# Shaping a nanobody against NblA

The target was phycobilisome degradation protein NblA from Cyanophyceae.

Target sequence: MMTPQVSAPQLSIEQIVLEIFSTRRITRTDRRRLMSMLLAKDFLSSEEQNSINRMFESLRQGAIRVVD

Starting nanobody, numbered sequentially along its chain: QVQLQESGGGTVQPGGSLKLSCSAAPEYAFKDYLWGWFRQAPGQEREFVAGILLPLDSTYYADSVKGRFTISRDNAMNAVYLQMNSVKAEDTAVYYCAARRLIVSPSDPNLGFYWGQGTQVTVSS

Co-folded model of the target and the binder:
């Protein structure tokens, strides 16, 4: 198996969520990153879970929105 | 506890089509879940096939199935589907539906996937 050498910064779930709260927008790139991480992890830490919960509650309340 | 039920598996010829279904008990809120299809061939590790993140209505596919398989949902039926088109011999596997809760209460600490029992898909000449 060959591992690609990608120069993009590595982000945690918490960092992605912080950026989403900062911009009040969930971009296509954010969605791909979150999906990839959520599919790869067997378990979420309590901190990761709390970040995801806050994000989805804010989305449900209309405080952040999905964009392209 | 989430209980997932797959259906629709079977034998299909190369180039053919098959549609898999996965449902959960009605008391679960589908809109708060990441749903996925995974597959496992004998002697191999389980691999991701397709996923849908229902709160964001976002889909994601493994490169090996992109353009051939489509994941979709039916919120009224509490169901997620995998439409498999242009199937190949390498698609032969047990297909598992999986779901991960995205909004959890403190009384339910499960942070992993819930798994179905699996449905066999066999692609044969």
């Amino acid at each position: 198996m060959m591992t690609p050498q990608v120069s993009a910064p590595q982000l945690s779930i918490e960092q992605i969520v912080l950026e989403i709260f900062s911009t009040r927008r969930i971009t296509r790139t954010d969605r791909r990153r979150l999906m990839s991480m959520l599919l790869a992890k067997d378990f979420l830490s309590s901190e990761e879970q709390n970040s995801i919960n806050r994000m989805f509650e804010s989305l449900r309340q209309g405080a952040i929105r999905v964009v392209d | 506890q989430v209980q997932l039920q797959e259906s629709g598996g079977g034998t299909v010829q190369p180039g053919g089509s098959l549609k898999l279904s996965c449902s959960a008990a009605p008391e679960y809120a589908f809109k708060d879940y990441l749903w996925g299809w995974f597959r496992q061939a004998p002697g191999q590790e389980r691999e991701f096939v397709a996923g849908i993140l229902l709160p964001l209505d976002s889909t994601y596919y493994a490169d090996s199935v992109k353009g051939r398989f489509t994941i979709s949902r039916d919120n009224a039926m509490n169901a997620v589907y995998l439409q498999m088109n242009s199937v190949k011999a390498e698609d032969t596997a047990v297909y598992y539906c999986a779901a991960r809760r995205l909004i959890v209460s403190p009384s339910d600490p499960n942070l992993g996937f819930y798994w179905g029992q699996g449905t066999q898909v066999t692609v044969s000449s």

Every structure and effect on binding described here was computed, not measured.

## 1. Asp32 to Ser and Leu53 to Arg

The first variant changed the nanobody's Asp32, which had no steady partner, and Leu53, which lay against target Met35. It was predicted to bind far more weakly than the starting design, and both changes were dropped. No reliable pose emerged. A charge beside greasy methionine may have been costly, though the two changes were not separated.

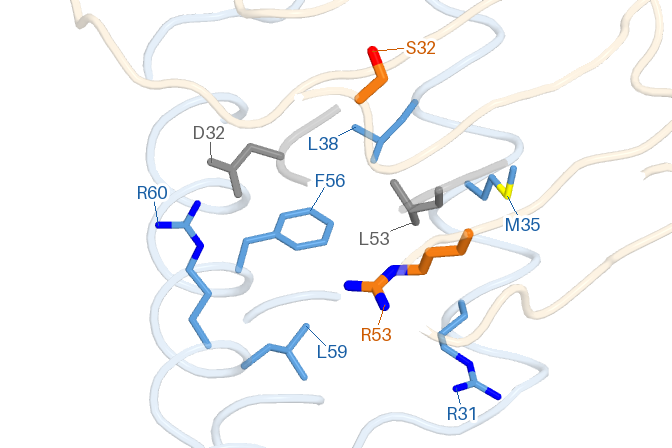
Leu53 to Arg and Asp32 to Ser, with old side chains gray, new ones orange, and target residues including Met35, Phe56 and Arg60 blue. Dashes in these pictures mark polar contacts in a single prediction; some don't hold up in repeat predictions, and the text doesn't count them.

## 2. Tyr28 to Val

The nanobody's Tyr28, in CDR1, made no lasting contact with the target. With valine there, the design was predicted to bind more tightly and became the best design so far. Valine found no partner either, but nanobody Val104 gained a backbone hydrogen bond to target Asn53, so the benefit may have been indirect.

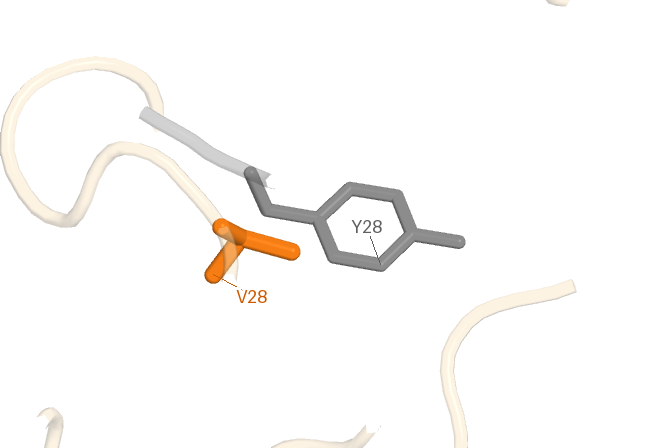
Tyr28 to Val, with no target residue near enough to draw.

## 3. Leu53 to Phe

In the best design so far, Leu53 touched target Met35 and Phe56. Predicted binding was about the same with phenylalanine, so leucine stayed. The ring kept both partners, suggesting that either hydrophobic side chain suited this patch.

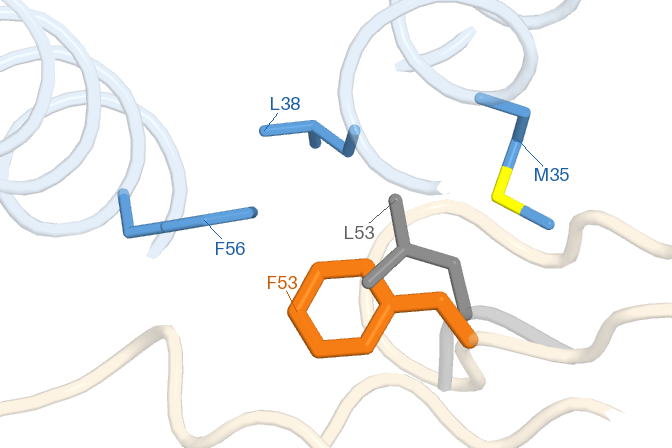
Leu53 to Phe beside target Met35, Leu38 and Phe56.

## 4. Leu53 to Lys and Tyr60 to Phe

Leu53 was changed again, together with nanobody Tyr60, which rested on target Met35, Ser36 and Leu39. The pair was predicted to bind far more weakly and could not be placed with confidence. As with arginine, a positive charge in the hydrophobic surroundings of position 53 was a plausible cause, although losing the tyrosine hydroxyl could have contributed.

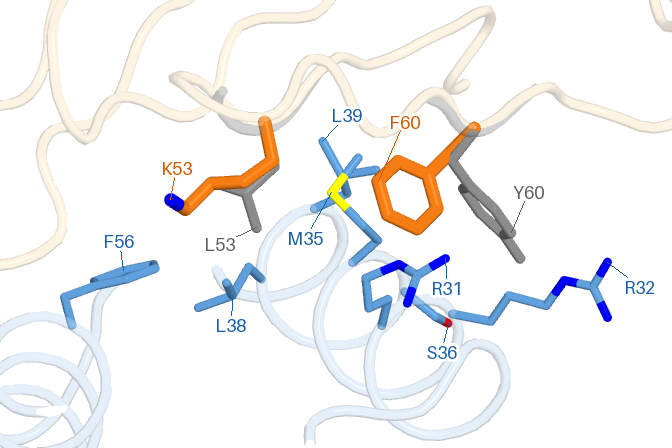
Leu53 to Lys and Tyr60 to Phe, laid onto the earlier design's pose near target Met35, Ser36, Leu39 and Phe56.

## 5. Arg100 to Gly

Arg100, in CDR3, hydrogen-bonded to the backbone of target Leu38, Lys41 and Asp42 and leaned on target Leu44. This single change left the nanobody predicted to bind far more weakly, without a dependable pose. Arginine can donate hydrogen bonds to several backbone carbonyls at once, so glycine probably removed an anchor and may also have loosened the loop.

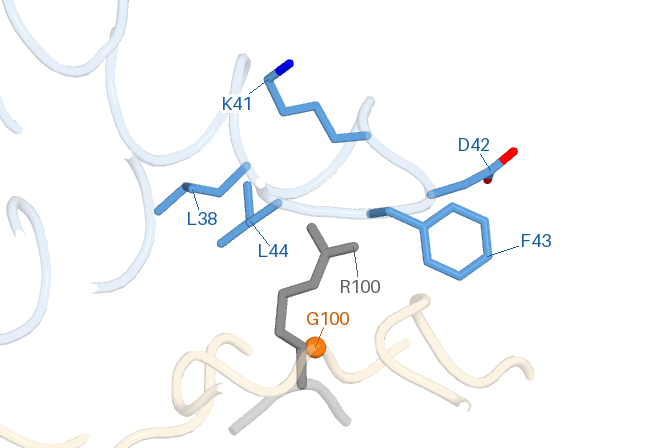
Arg100 to Gly beside target Leu38, Lys41, Asp42 and Leu44.

## 6. Val104 to Thr and Phe113 to Asn

Polar side chains replaced nanobody Val104, which met target Gln49 and Asn53, and Phe113, which covered target Leu39. The variant was predicted to bind more weakly. Thr104 still touched Gln49 but lost Asn53, while Asn113 hydrogen-bonded to the Leu39 backbone. That bond apparently did not repay the lost contacts.

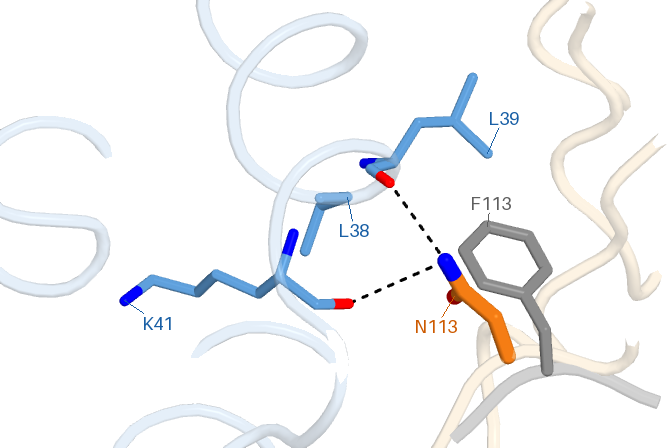
Phe113 to Asn near target Leu38, Leu39 and Lys41.

## 7. Gly51 to Asn and Ser58 to Asn

In CDR2, Gly51 only grazed target Met35, and Ser58 sat against target Arg31. With asparagine at both positions, the nanobody was predicted to bind far more weakly. There was no trustworthy pose, and thus no contacts to explain the loss or assign it to either change.

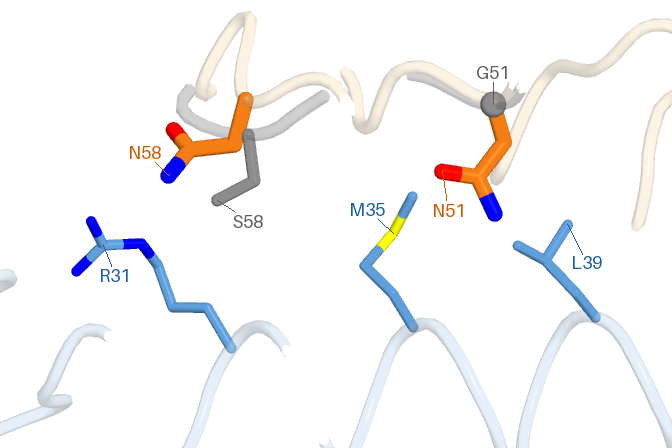
Gly51 to Asn and Ser58 to Asn, overlaid on the earlier design's pose near target Arg31, Met35 and Leu39.

## 8. Arg100 to Tyr and Ile103 to Asn

This variant replaced the nanobody's backbone-gripping Arg100 and its Ile103, a neighbor of target Phe56. It was predicted to bind far more weakly, and its placement was uncertain. Tyrosine cannot reproduce arginine's fan of hydrogen bonds, which fit the glycine result, but a polar residue beside Phe56 may have added to the cost.

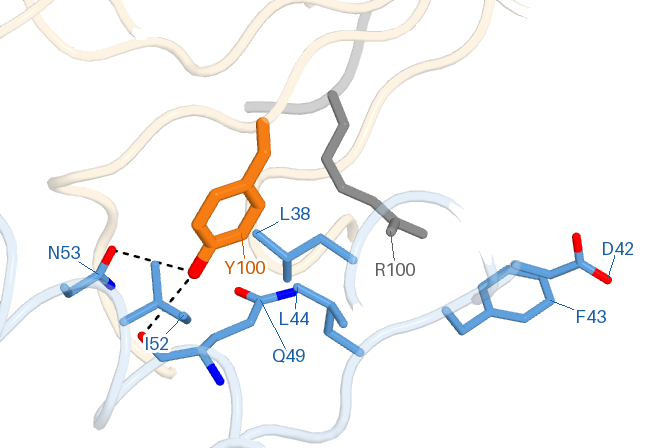
Arg100 to Tyr among target Leu38, Asp42, Phe43 and Leu44.

## 9. Phe113 to Asn

Nanobody Phe113, the ring over target Leu39, was now changed alone. The result was predicted to bind more weakly. Asn113 hydrogen-bonded to the backbone of target Lys41, while nanobody Pro55 and Leu56 lost touch with target Phe56. Hydrophobic cover for Leu39 seemed worth more than a polar bond, and this change could have accounted for the loss in variant 6.

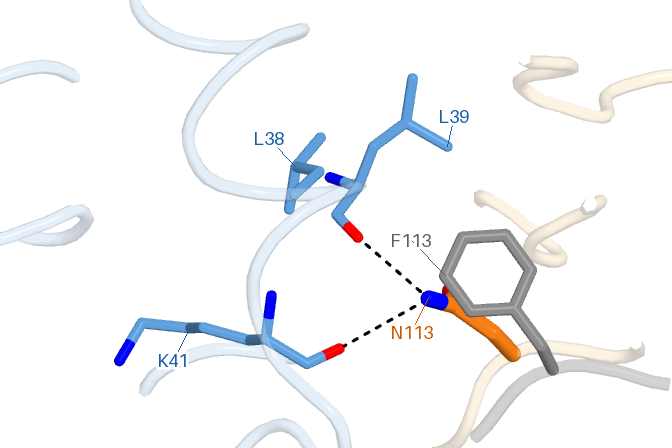
Phe113 to Asn beside target Leu38, Leu39 and Lys41.

## 10. Ser58 to Asp and Val104 to Ile

The nanobody's Ser58 touched target Arg31, while its Val104 touched target Gln49 and Asn53. Changing both gave a variant predicted to bind more tightly, which became the best design so far.

Asp58 formed a salt bridge with Arg31, and Ile104 kept the contact and backbone hydrogen bond with Asn53. Elsewhere, nanobody Asp32 gained a salt bridge to target Arg60. Pairing acids with the target's arginines was a likely benefit, though neither change was tested alone.

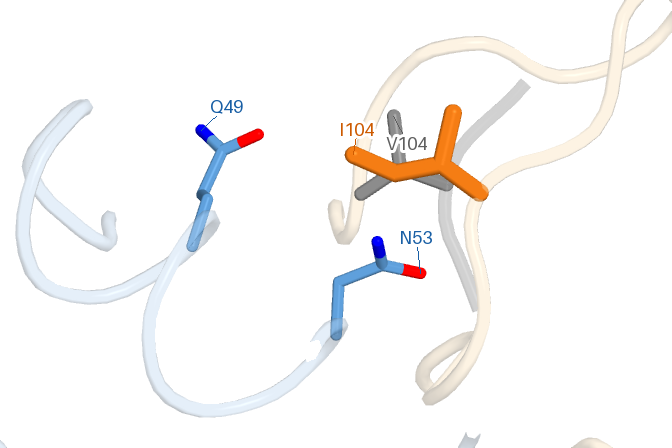
Val104 to Ile next to target Gln49 and Asn53.

## 11. Tyr60 to Asn and Ile103 to Trp

Nanobody Tyr60 now lay against target Arg32, and Ile103 against target Phe56, Glu57 and Arg60. Their replacement produced a design predicted to bind more weakly. Asn60 touched target Met35 and hydrogen-bonded to Ser36, but Trp103 merely brushed target Gln49 and Asn53. Losing the isoleucine's contacts may have outweighed the new bond.

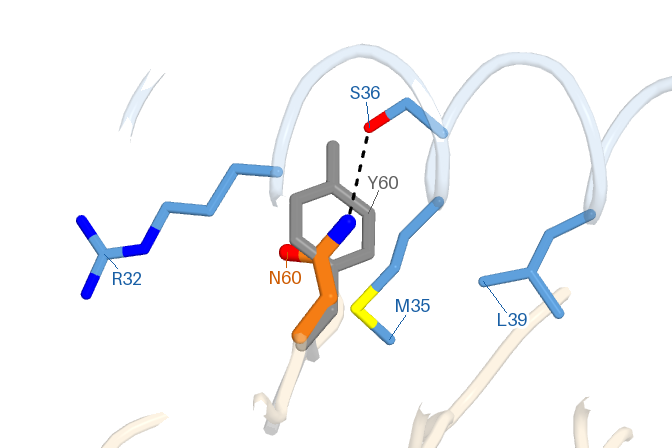
Tyr60 to Asn near target Arg32, Met35, Ser36 and Leu39.

## 12. Pro55 to Leu and Asp58 to Glu

In CDR2, Pro55 had no consistent partner, and Asp58 held the salt bridge to target Arg31. This variant was predicted to bind more tightly, and both changes were carried forward. Leu55 reached target Leu59 and Arg60, while Glu58 preserved the bridge. The added packing could explain the gain, as could the longer reach of glutamate.

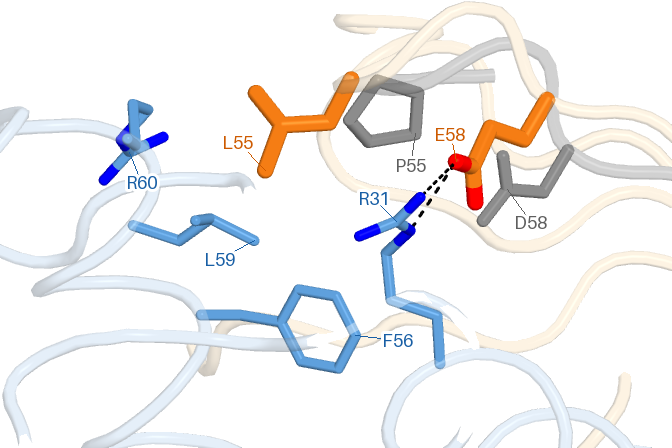
Pro55 to Leu and Asp58 to Glu with target Arg31, Phe56, Leu59 and Arg60.

## 13. Leu55 to Val and Pro109 to Arg

The nanobody's new Leu55 rested on target Leu59 and Arg60, whereas its Pro109 hardly reached target Gln49. Predicted binding was essentially unchanged, and neither change was kept. Val55 settled on target Phe56 instead, and Arg109 found no steady partner. One hydrophobic contact may simply have replaced another.

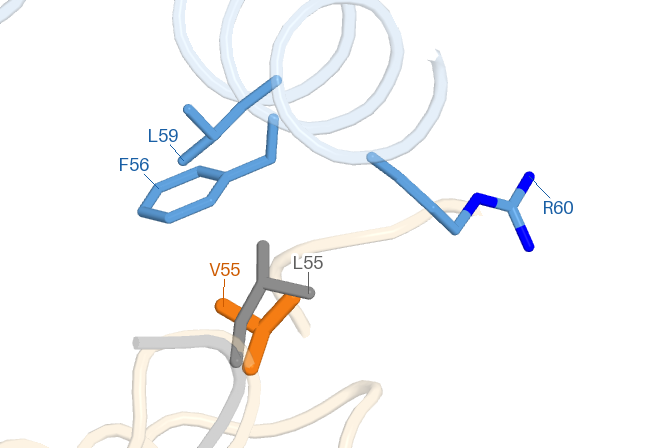
Leu55 to Val beside target Phe56, Leu59 and Arg60.

## 14. Leu102 to Phe and Ile104 to Leu

In CDR3, Leu102 touched target Phe56, and Ile104 lay against target Asn53, bonding to it through the backbone. Although both changes preserved hydrophobicity, the variant was predicted to bind far more weakly. Phe102 still met Phe56, but Leu104 traded Asn53 for target Gln49, and nanobody Leu111 lost its contact with target Leu44 and its hydrogen bond to Gln49. Side-chain shape appeared to matter for seating this loop.

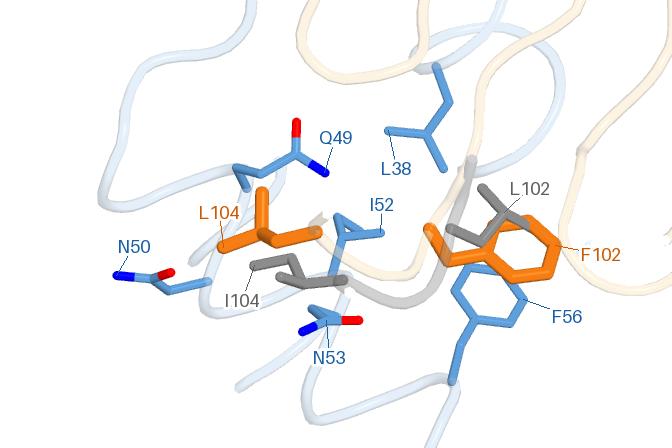
Leu102 to Phe and Ile104 to Leu near target Gln49, Asn53 and Phe56.

## 15. Glu58 to Val and Ile103 to Met

Nanobody Glu58 paired with target Arg31, and Ile103 spanned target Phe56, Glu57 and Arg60. With both replaced, the design was predicted to bind more weakly. The pose shifted: Val58 touched target Arg31 and Met35 without a salt bridge, and Met103 did not reach Arg60. Either loss could have been responsible.

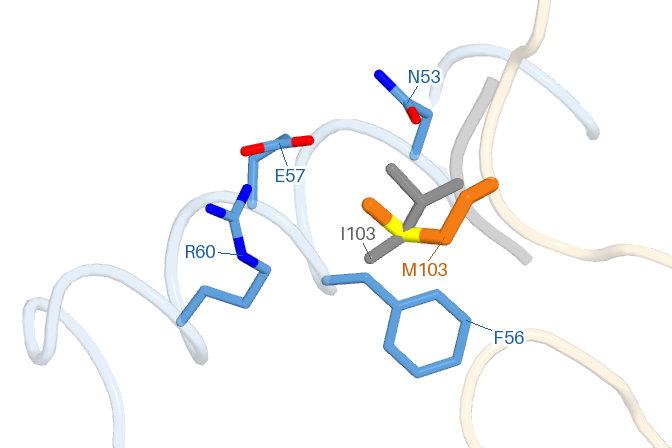
Ile103 to Met among target Asn53, Phe56, Glu57 and Arg60.

## 16. Glu58 to Phe

Here the only change was to Glu58, the nanobody's charged partner for target Arg31. The phenylalanine variant was predicted to bind more weakly. Its ring spread across target Arg28, Arg31, Arg32 and Met35, but broader contact apparently could not replace a negative charge on this arginine-rich surface.

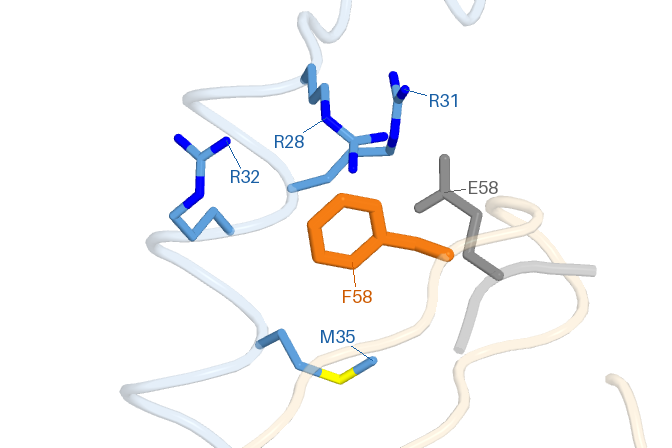
Glu58 to Phe beside target Arg28, Arg31, Arg32 and Met35.

## 17. Glu58 to Ile and Leu102 to Gln

The same bridging Glu58 was changed along with nanobody Leu102, which sat on target Phe56. This combination was predicted to bind far more weakly. In a shifted pose, Ile58 touched target Arg31, Arg32 and Met35, and Gln102 lay against target Leu38 and Phe56. Placing a polar amide among hydrophobic residues probably compounded the loss of the salt bridge.

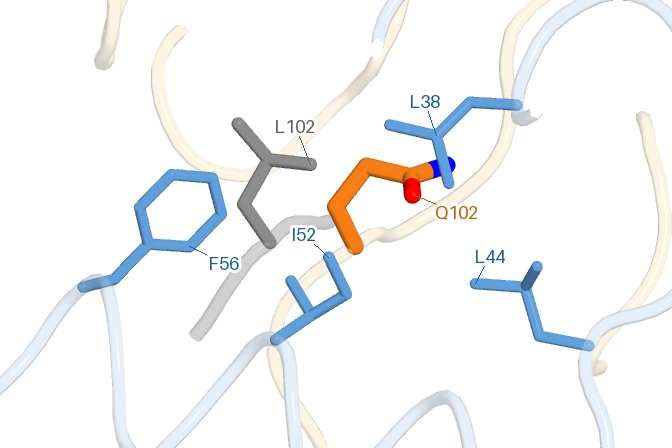
Leu102 to Gln near target Leu38, Leu44, Ile52 and Phe56.

## 18. Ile103 to Trp and Ile104 to Gly

These adjacent nanobody isoleucines together covered target Asn53, Phe56, Glu57 and Arg60. Without them, the variant was predicted to bind more weakly. Trp103 touched Asn53, Phe56 and Arg60 and took over the backbone hydrogen bond to Asn53, but Gly104 only skimmed Glu57. The missing side chain at 104 may have mattered, as may the loss of the salt bridge from nanobody Asp32 to Arg60.

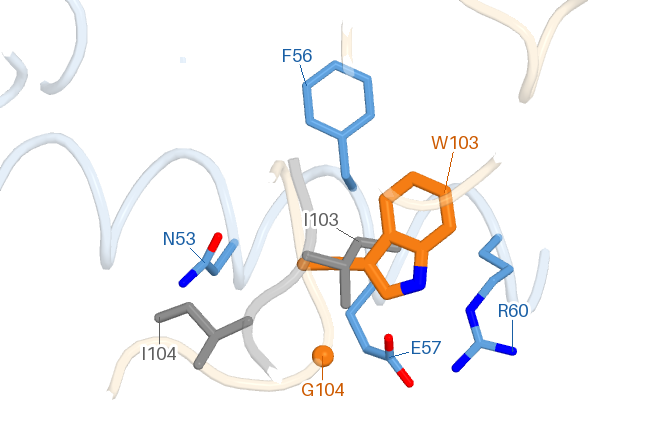
Ile103 to Trp and Ile104 to Gly with target Asn53, Phe56, Glu57 and Arg60.

## 19. Gly51 to Arg and Ser107 to Glu

Neither Gly51 nor Ser107 steadily touched the target in the best design so far. The variant was predicted to bind more tightly, and both changes were kept. Arg51 hydrogen-bonded to the backbone of target Arg32 and lay along Met35, Ser36 and Leu39, while Glu107 had no lasting contact. Arginine's long side chain may have filled unused space, although an indirect contribution from Glu107 could not be excluded.

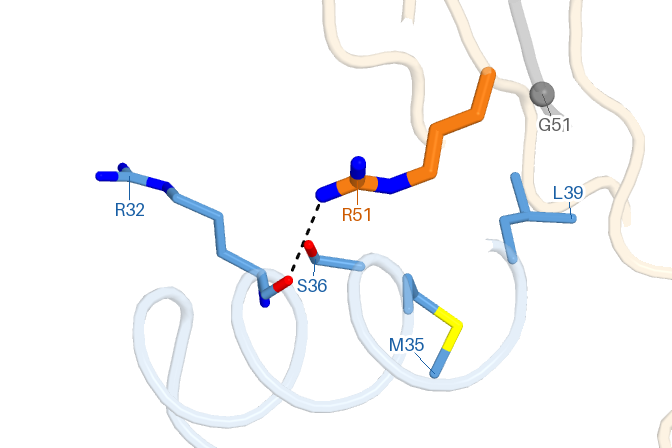
Gly51 to Arg beside target Arg32, Met35, Ser36 and Leu39.

## The final design

Variant 19 was the best overall and was predicted to bind far more tightly than the start, with a confidently modelled interface. It carried Tyr28 to Val, Gly51 to Arg, Pro55 to Leu, Ser58 to Glu, Val104 to Ile and Ser107 to Glu.

Final sequence: QVQLQESGGGTVQPGGSLKLSCSAAPEVAFKDYLWGWFRQAPGQEREFVARILLLLDETYYADSVKGRFTISRDNAMNAVYLQMNSVKAEDTAVYYCAARRLIISPEDPNLGFYWGQGTQVTVSS

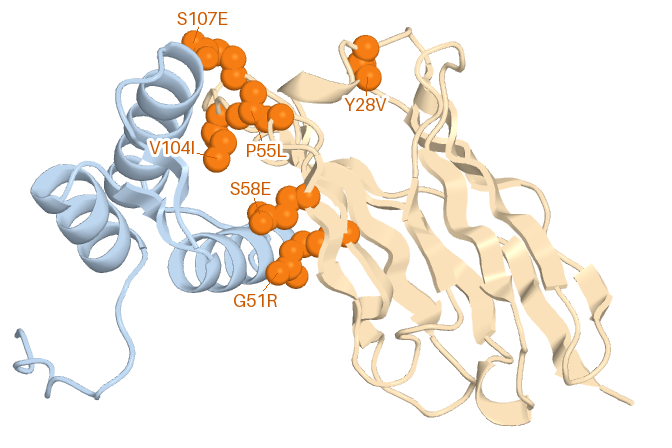
The final complex, with the target pale blue, the nanobody pale orange, and side chains that differ from the start as orange spheres.

## What NblA wants from a binder

The predictions favored hydrophobic cover for the target's helices. Nanobody Leu34, Leu53 and Phe113 covered the patch formed by target Met35, Leu38 and Leu39, while nanobody Leu55, Leu56 and Leu102 covered target Phe56 and Leu59. Isoleucines at 103 and 104 seated CDR3 around target Asn53.

They also favored well-placed polar anchors: Arg100 bonded to the target backbone at Leu38 and Lys41, and an acid at 58 faced target Arg31. Single changes supported both. Nanobody Arg51, reaching the backbone of target Arg32, and Asp32, paired with target Arg60, looked useful too, but were never tested alone.

The predictions argued against removing Arg100, trading the acid at 58 for a hydrophobic residue, or putting asparagine at 113. Less directly, paired changes counted against a positive charge at 53 and against polar or aromatic replacements at 102 to 104. An extra hydrogen bond or a wider footprint did not improve predicted binding when it cost a well-matched contact such as the ring at 113 or the salt bridge at 58.